# Substitutions in a nanobody modelled against an avian S100 protein

The target is protein S100 from Passeriformes, with the sequence: MPTETERCIESLLAVFQRYAGREGSSVTLSKREFRAFMDTELAAFTKNQKDPGVVDRMMKKLDMNSDGQLDFQEFLNLIGGIAVACHDSLILKSPNP

The starting binder is a nanobody (VHH) of 124 residues: QVQLQESGGGLVQAGGSLRLSCATSTHIDDLNYVAWFRQAPGKEREFVAVLIILFNSTDYANSVKNRFTISRDNAKNTVYLQMNSLKPEDTAVYYCAAESGFGHYIRPESWSNWGQGTQVTVSS

Co-folded model of the target and the binder:
Amino acid sequence: MPTETERCIESLLAVFQRYAGREGSSVTLSKREFRAFMDTELAAFTKNQKDPGVVDRMMKKLDMNSDGQLDFQEFLNLIGGIAVACHDSLILKSPNP
Amino acid sequence: QVQLQESGGGLVQAGGSLRLSCATSTHIDDLNYVAWFRQAPGKEREFVAVLIILFNSTDYANSVKNRFTISRDNAKNTVYLQMNSLKPEDTAVYYCAAESGFGHYIRPESWSNWGQGTQVTVSS
Repeated sequence: MPTETERCIESLLAVFQRYAGREGSSVTLSKREFRAFMDTELAAFTKNQKDPGVVDRMMKKLDMNSDGQLDFQEFLNLIGGIAVACHDSLILKSPNP
Repeated sequence: QVQLQESGGGLVQAGGSLRLSCATSTHIDDLNYVAWFRQAPGKEREFVAVLIILFNSTDYANSVKNRFTISRDNAKNTVYLQMNSLKPEDTAVYYCAAESGFGHYIRPESWSNWGQGTQVTVSS
């Protein structure tokens, strides 16, 4: 039986593959696929962002080889950054002993 | 490398207000975080406030929440810290910091780009 951590990894892979399989390469996300992912799976984090260029700038920062596609490692860099930001926000809300 | 320049520090009476400015050499939308830290004499540099560019959101240390507001003006490449209801314990050198990568934002050690600092002194 997979551990909780293994299930988290499997879930991240499944989400990536759901969006990457829509057009073109099934092993990378196009800009259109990435925007769909952001709007659907990260809606709570993006709900206050009104700038239509934010997805383009985010993709440019994540796209390490500048091919206009995001591979799974680049996708995980975003997820890791969000997880770290969430952890810092939690620390700021914690009372000091 | 991002160059940062703080201004707007000074002497103010308790209960007063100040507005700090941080001019950046880079367009603010090209950064992930812009933050204010402060350091009182004999103490470690501590987190004050952050602007999280990617999500257009902010976060604050509990000691300044509801008194301080971080904001930006993209046309001027400038981030502001509006400090209201100032207390003597807010006396410190205030530093602007910027980061273009993802990572922790409350730890001073995680930041690679710092301004020179501006002194804020709050008298009783």

Numbering runs sequentially along each chain and follows no antibody scheme. Each effect reported here rests on a model's assessment of a predicted interface, so structures and outcomes alike are computed, not measured.

The site is mostly helical. In the starting complex, the binder's CDR1 loop lies by target R57 and K61. CDR2 meets a largely nonpolar patch formed by target F45, T46, M58 and I82, and hydrogen bonds to the target loop at N48 and Q49. CDR3 follows a target helix from G81 to L92, where the binder's framework also makes contact. All substitutions are in the binder, and each variant is built from and compared with the current lead, initially the starting design.

## H to I at position 104

Binder H104, in CDR3, rests against target V84 and D88 and hydrogen bonds to D88. With isoleucine in its place, the variant is predicted to bind far worse. The model cannot place it reliably, so its contacts are unknown. Isoleucine might suit the nonpolar V84, but its side chain offers no hydrogen bond to D88, a likely reason for the loss.

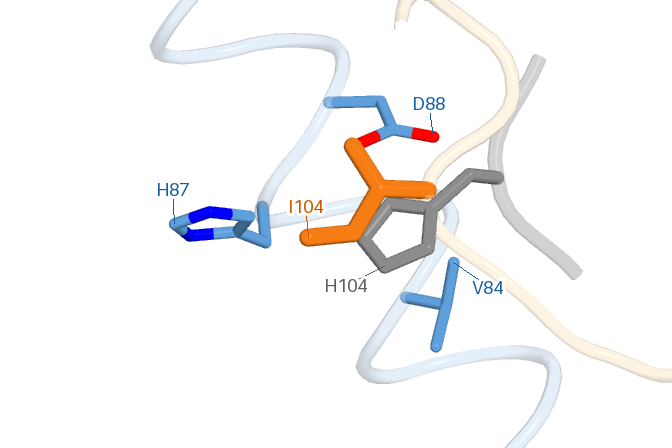
H to I at position 104 beside target V84, H87 and D88, with the old side chain gray, the new one orange and target residues blue. Dashes in these pictures mark polar contacts in a single prediction; only those that persist from model to model count as bonds in the text.

## H to N at position 104

This variant exchanges the same histidine, a partner of target V84 and D88, for polar asparagine. Computed binding goes down sharply, and no dependable complex emerges. Asparagine can donate a hydrogen bond, so polarity alone appears insufficient. The reach and flat ring of histidine may allow it to pack and bond at once.

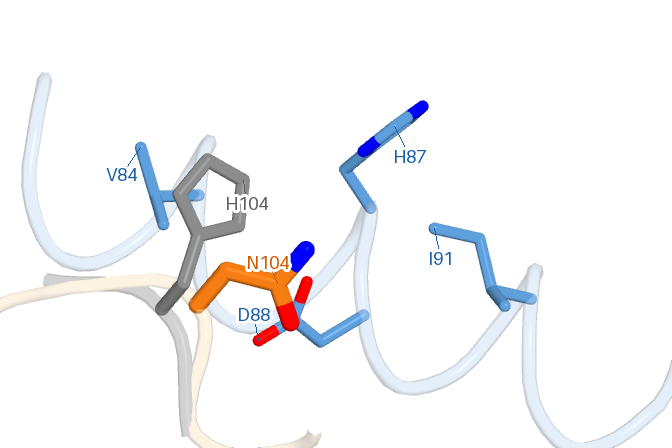
H to N at position 104, overlaid on the earlier design's pose, with target V84, H87, D88 and I91.

## I to V at position 53

Binder I53, in CDR2, only grazes target Q49, and valine shortens it by one carbon. The variant ranks better and becomes the current lead. V53 makes a backbone hydrogen bond to target Q49. Since the bond comes from the main chain, the smaller side chain probably helps indirectly, by letting CDR2 settle against the target loop.

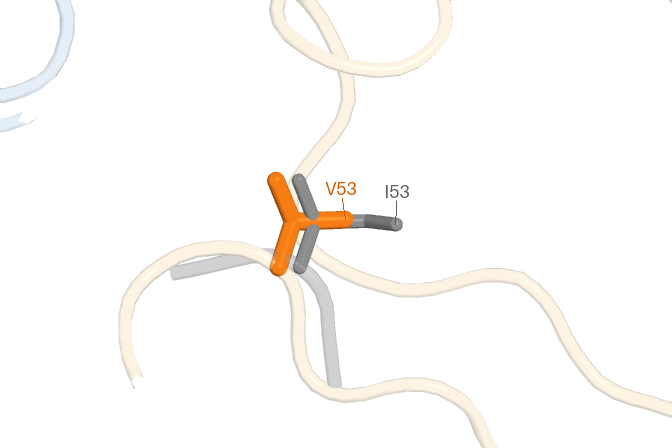
I to V at position 53, with no target residue near enough to be drawn.

## F to I at position 55

Isoleucine replaces binder F55, whose ring lies against target F45, T46 and I82. By the model, this variant is much less likely to bind. Its position on the target is uncertain. Both side chains are hydrophobic, which suggests that this patch favors the size or shape of the aromatic ring over a shorter, branched group.

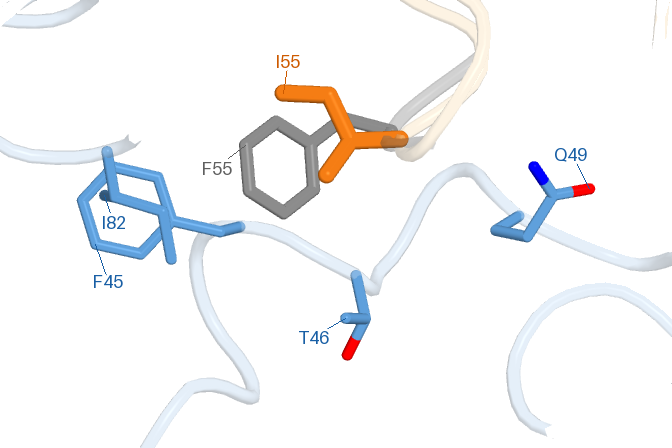
F to I at position 55, overlaid on the earlier design's pose, with target F45, T46, Q49 and I82.

## I to F at position 106

Binder I106 sits against target D88, I91 and L92, with a backbone hydrogen bond to D88. Substituting phenylalanine is predicted to impair binding severely, and the model settles on no clear arrangement. A bulkier ring may fit poorly against this helix and pull the CDR3 backbone away from target D88.

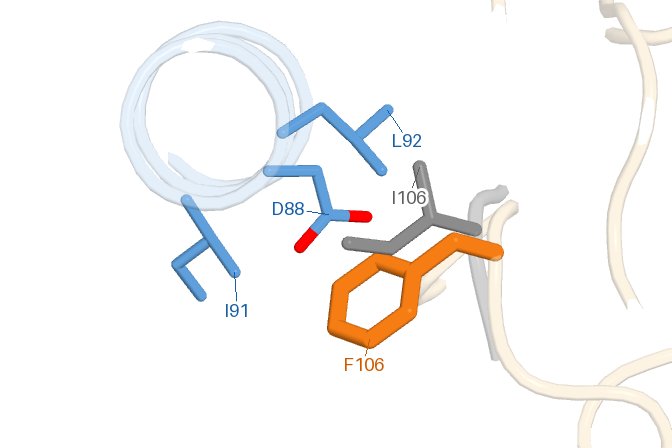
I to F at position 106, with target D88, I91 and L92.

## L to R at position 54 and F to A at position 55

Two adjacent CDR2 residues change to arginine and alanine. In the current lead, L54 contacts target M38 and M58 and bonds through its backbone to Q49, while binder F55 covers target F45, T46 and I82. The variant ranks far worse and has no trustworthy pose. Placing a charge among methionines and removing the ring could each be costly, but their effects cannot be separated.

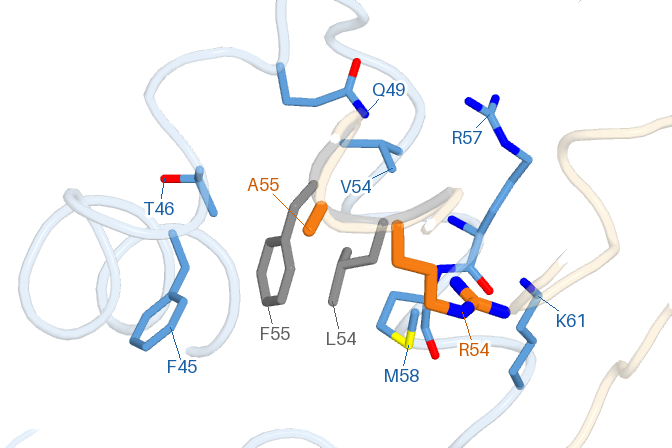
L to R at position 54 and F to A at position 55, overlaid on the earlier design's pose, with target F45, T46, Q49, V54, R57, M58 and K61.

## F to T at position 55 and N to R at position 56

Threonine replaces the binder ring that meets target F45, T46 and I82, and arginine replaces binder N56, which hydrogen bonds to the backbone of target N48. Computed binding falls steeply, with no reliable contacts to inspect. Threonine probably covers too little of the patch, and arginine may be too long to keep the bond, though neither is tested alone.

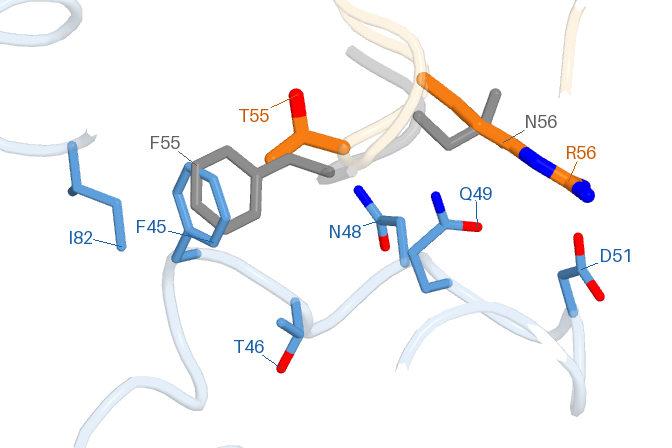
F to T at position 55 and N to R at position 56, with target F45, T46, N48, Q49, D51 and I82.

## F to T at position 102 and I to F at position 106

Binder F102, which touches target M58, L62, L78 and G81, becomes threonine. Binder I106, next to target D88, I91 and L92, becomes phenylalanine. The pair is predicted to bind much worse, and the complex is poorly defined. The substitution at 106 causes a large loss by itself, so this result says little about threonine at 102.

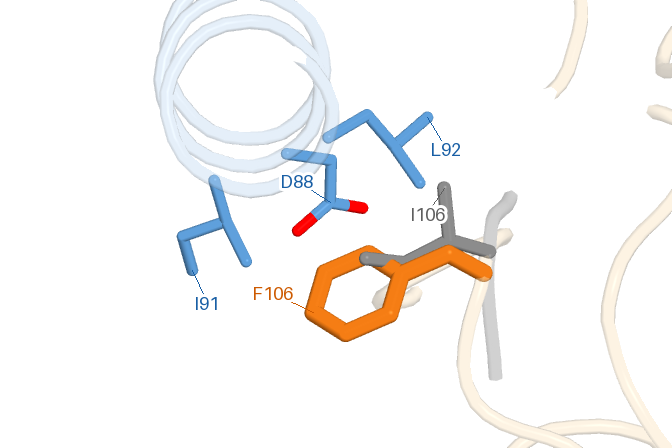
I to F at position 106 in the double variant, with target D88, I91 and L92.

## W to Y at position 111

Binder W111, in CDR3, has no consistent contact with the target. Changing it to tyrosine is predicted to improve binding, and the current lead now carries both V53 and Y111.

Y111 makes no steady contact either. Elsewhere, binder S100 gains a backbone hydrogen bond to target K61, while the hydrogen bonds from binder N32 to target K61 and binder D59 to target S89 disappear. The smaller ring may shift CDR3, but the contacts do not clearly explain the gain.

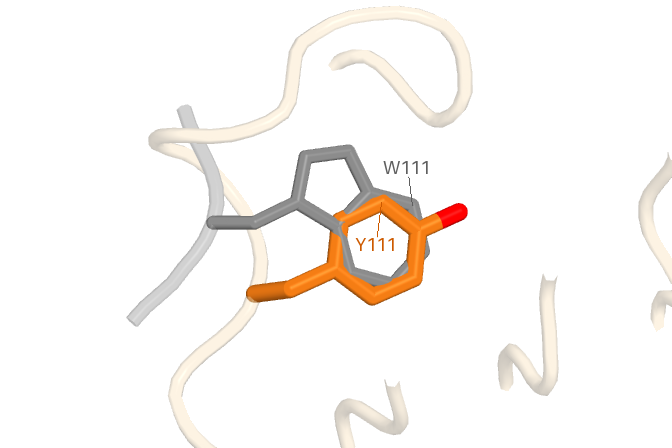
W to Y at position 111, with no target residue close enough to show.

## F to I at position 55 in the Y111 background

In the current lead, binder F55 contacts target F45 and I82. With isoleucine there, the variant ranks worse. I55 still touches target F45 and adds a backbone hydrogen bond to Q49, but it does not reach I82. Binder V53 and N56 also lose their hydrogen bonds to target Q49 and N48, respectively. The ring thus seems both to span the patch and to hold its CDR2 neighbors in place.

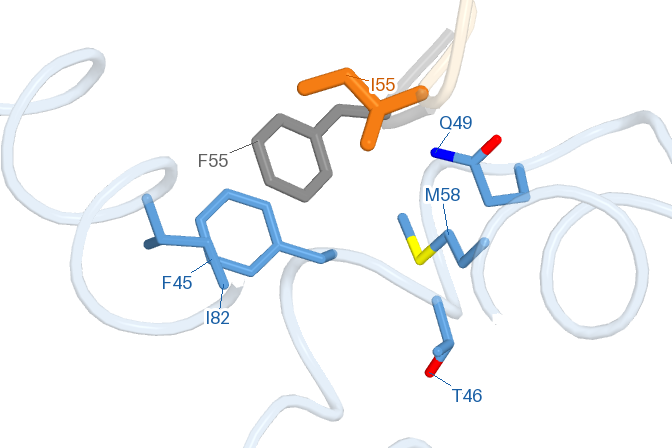
F to I at position 55, with target F45, T46, Q49, M58 and I82.

## F to Y at position 102

Tyrosine adds a hydroxyl to binder F102, which lies among target M58, L62, L78 and G81. The model finds this variant far less likely to bind and gives it no convincing placement. These surroundings are nonpolar, so the hydroxyl probably either crowds them or is buried without a hydrogen bond partner.

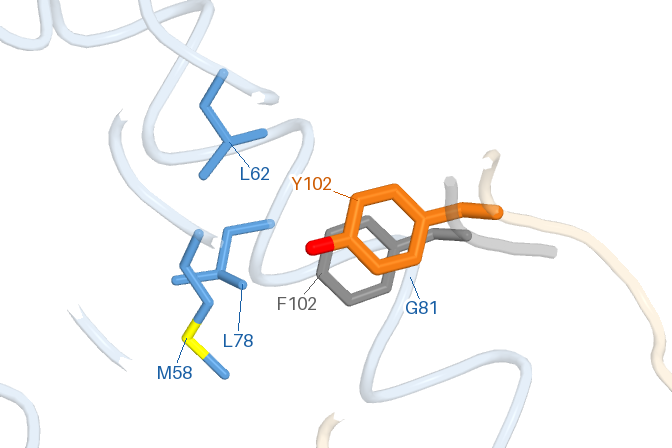
F to Y at position 102, with target M58, L62, L78 and G81.

## N to H at position 32

Binder N32, in CDR1, makes only glancing contact with target M58 and K61 in the current lead. Histidine here sends computed binding far down and leaves the pose unresolved. Such light contacts do not account for so large an effect, although there may simply be too little room for a ring.

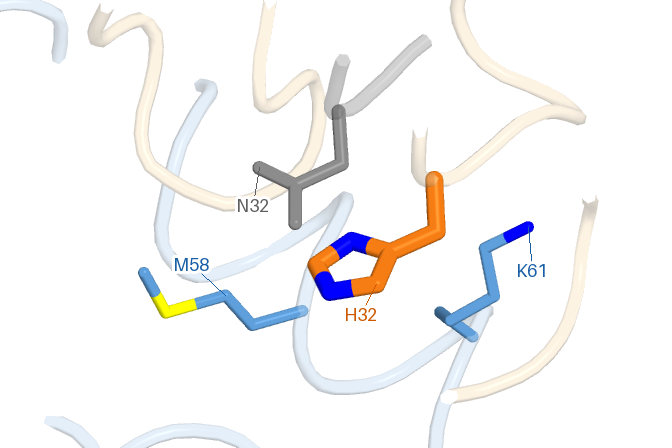
N to H at position 32, with target M58 and K61.

## V to L at position 53 and F to I at position 55

Leucine replaces binder V53, whose backbone bonds to target Q49, and isoleucine replaces binder F55, which meets target F45 and I82. The variant is predicted to bind worse. L53 has no stable contact, I55 touches only target F45, and binder N56 loses its bond to the backbone of target N48. This resembles isoleucine at 55 alone in the same lead, so leucine does not appear to compensate.

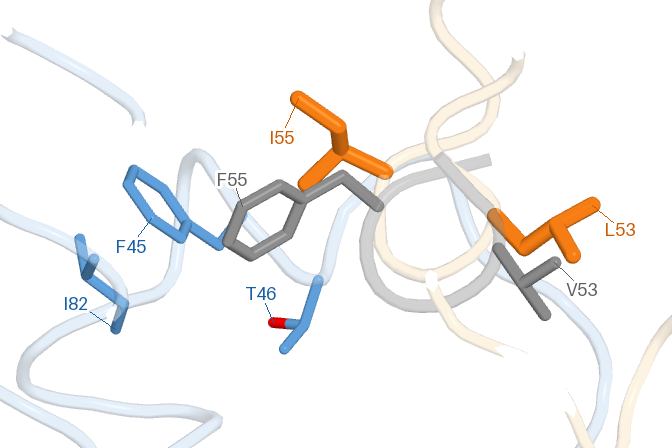
V to L at position 53 and F to I at position 55, with target F45, T46 and I82.

## F to I at position 55 and S to K at position 57

Here isoleucine at 55, replacing the ring against target F45 and I82, is paired with lysine in place of binder S57, which has no regular target contact. The combination ranks far worse, and the model cannot position it with confidence. The loss exceeds that from isoleucine alone in this lead, so the length or charge of lysine may add a penalty.

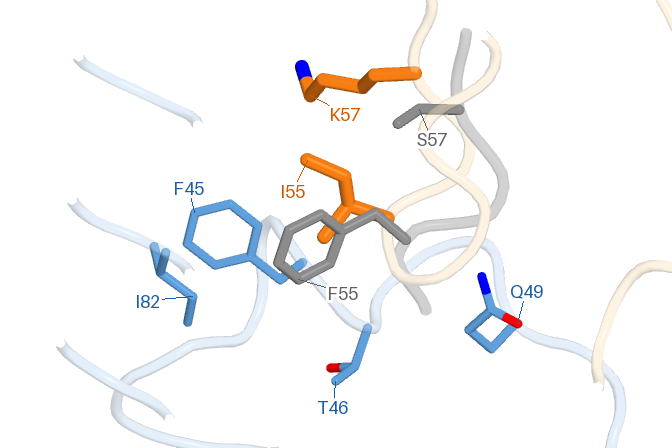
F to I at position 55 and S to K at position 57, with target F45, T46, Q49 and I82.

## D to S at position 29 and Y to T at position 33

Two CDR1 residues become serine and threonine. Binder D29 forms a salt bridge and a backbone hydrogen bond with target R57, but lies near the like charge of target D51. Binder Y33 just brushes target A85. Computed binding goes up, and both substitutions join the current lead.

S29 hydrogen bonds to target R57 and rests against it, while T33 has no persistent contact. Neutral serine plausibly relieves repulsion from target D51 while keeping R57 engaged. Removing the large ring at 33 could also help, so the gain belongs to the pair.

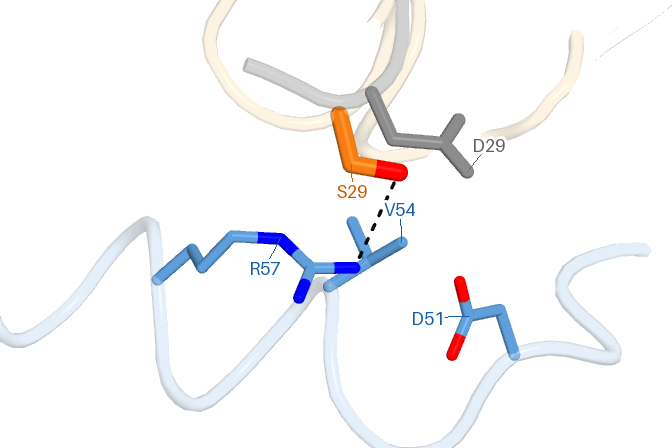
D to S at position 29, with target D51, V54 and R57.

## N to Y at position 32

Binder N32 now lies against target M58. Replacing it with tyrosine is predicted to impair binding. Y32 only skims target K61, G81 and A85. Binder L54, F55 and F102 gain packing with target K61, M58 and L62, respectively. However, binder S29 and L54 lose packing with target R57 and M38, and binder V53 loses its bond to target Q49. As with histidine, a ring may be too bulky here, in this case displacing nearby loops.

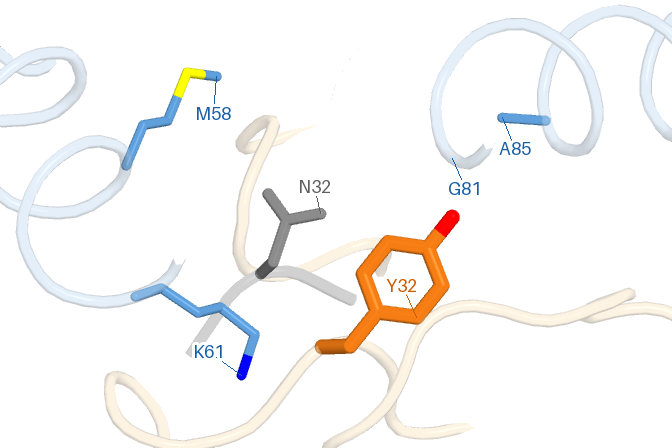
N to Y at position 32, with target M58, K61, G81 and A85.

## F to I at position 55 in the S29 and T33 background

Isoleucine replaces binder F55 in the current lead, where the ring contacts target F45, T46 and I82. The variant is predicted to bind far worse, and no credible pose is found. The altered CDR1 apparently does not reduce the reliance on phenylalanine at this patch.

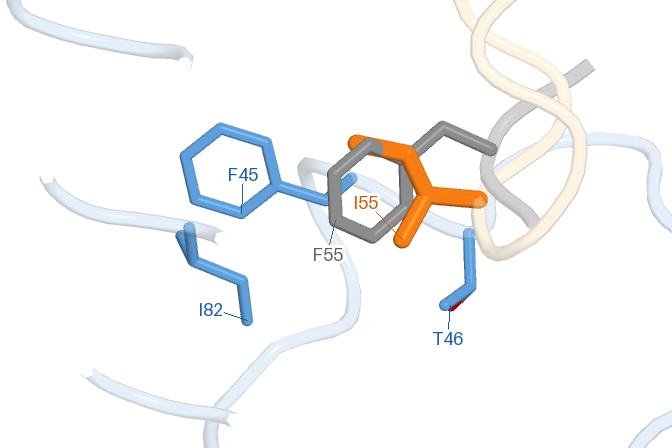
F to I at position 55, with target F45, T46 and I82.

## The final design and what the predictions favor

The best design combines D to S at position 29, Y to T at position 33, I to V at position 53 and W to Y at position 111. It ranks far better than the start, and its predicted interface is moderately confident.

Its sequence is: QVQLQESGGGLVQAGGSLRLSCATSTHISDLNTVAWFRQAPGKEREFVAVLIVLFNSTDYANSVKNRFTISRDNAKNTVYLQMNSLKPEDTAVYYCAAESGFGHYIRPESYSNWGQGTQVTVSS

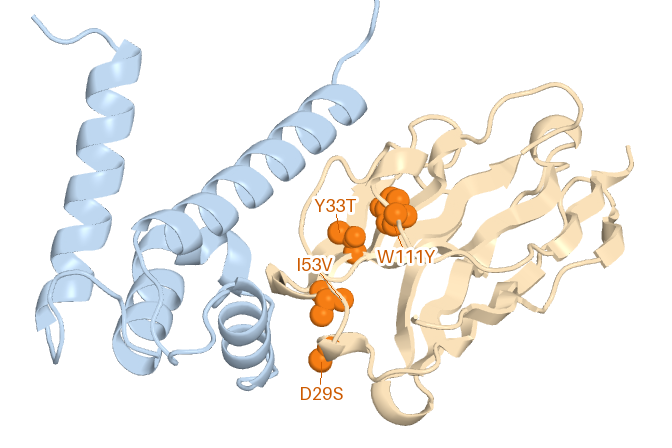
The whole final complex, with the target pale blue, the binder pale orange and side chains that differ from the start as orange spheres.

The predictions favor an interface carried by binder positions 55, 102, 104 and 106. Phenylalanine at 55 spans target F45, T46 and I82, and phenylalanine at 102 sits among target M58, L78, G81, I82 and A85. Histidine at 104 combines packing with a hydrogen bond to target D88, which the backbones of binder Y105 and I106 also engage. Branched, aliphatic I106 fits against target I91 and L92.

Around this core, the model prefers compact side chains: valine at 53, asparagine at 32, and serine at 29 together with threonine at 33. Tyrosine outranks tryptophan at 111, apparently indirectly. Binder L54 supplies nonpolar packing and N56 a hydrogen bond, although neither is varied alone.

The predictions argue against smaller side chains at 55, even hydrophobic isoleucine, and against a hydroxyl on the ring at 102, isoleucine or asparagine at 104, phenylalanine at 106, and rings at 32.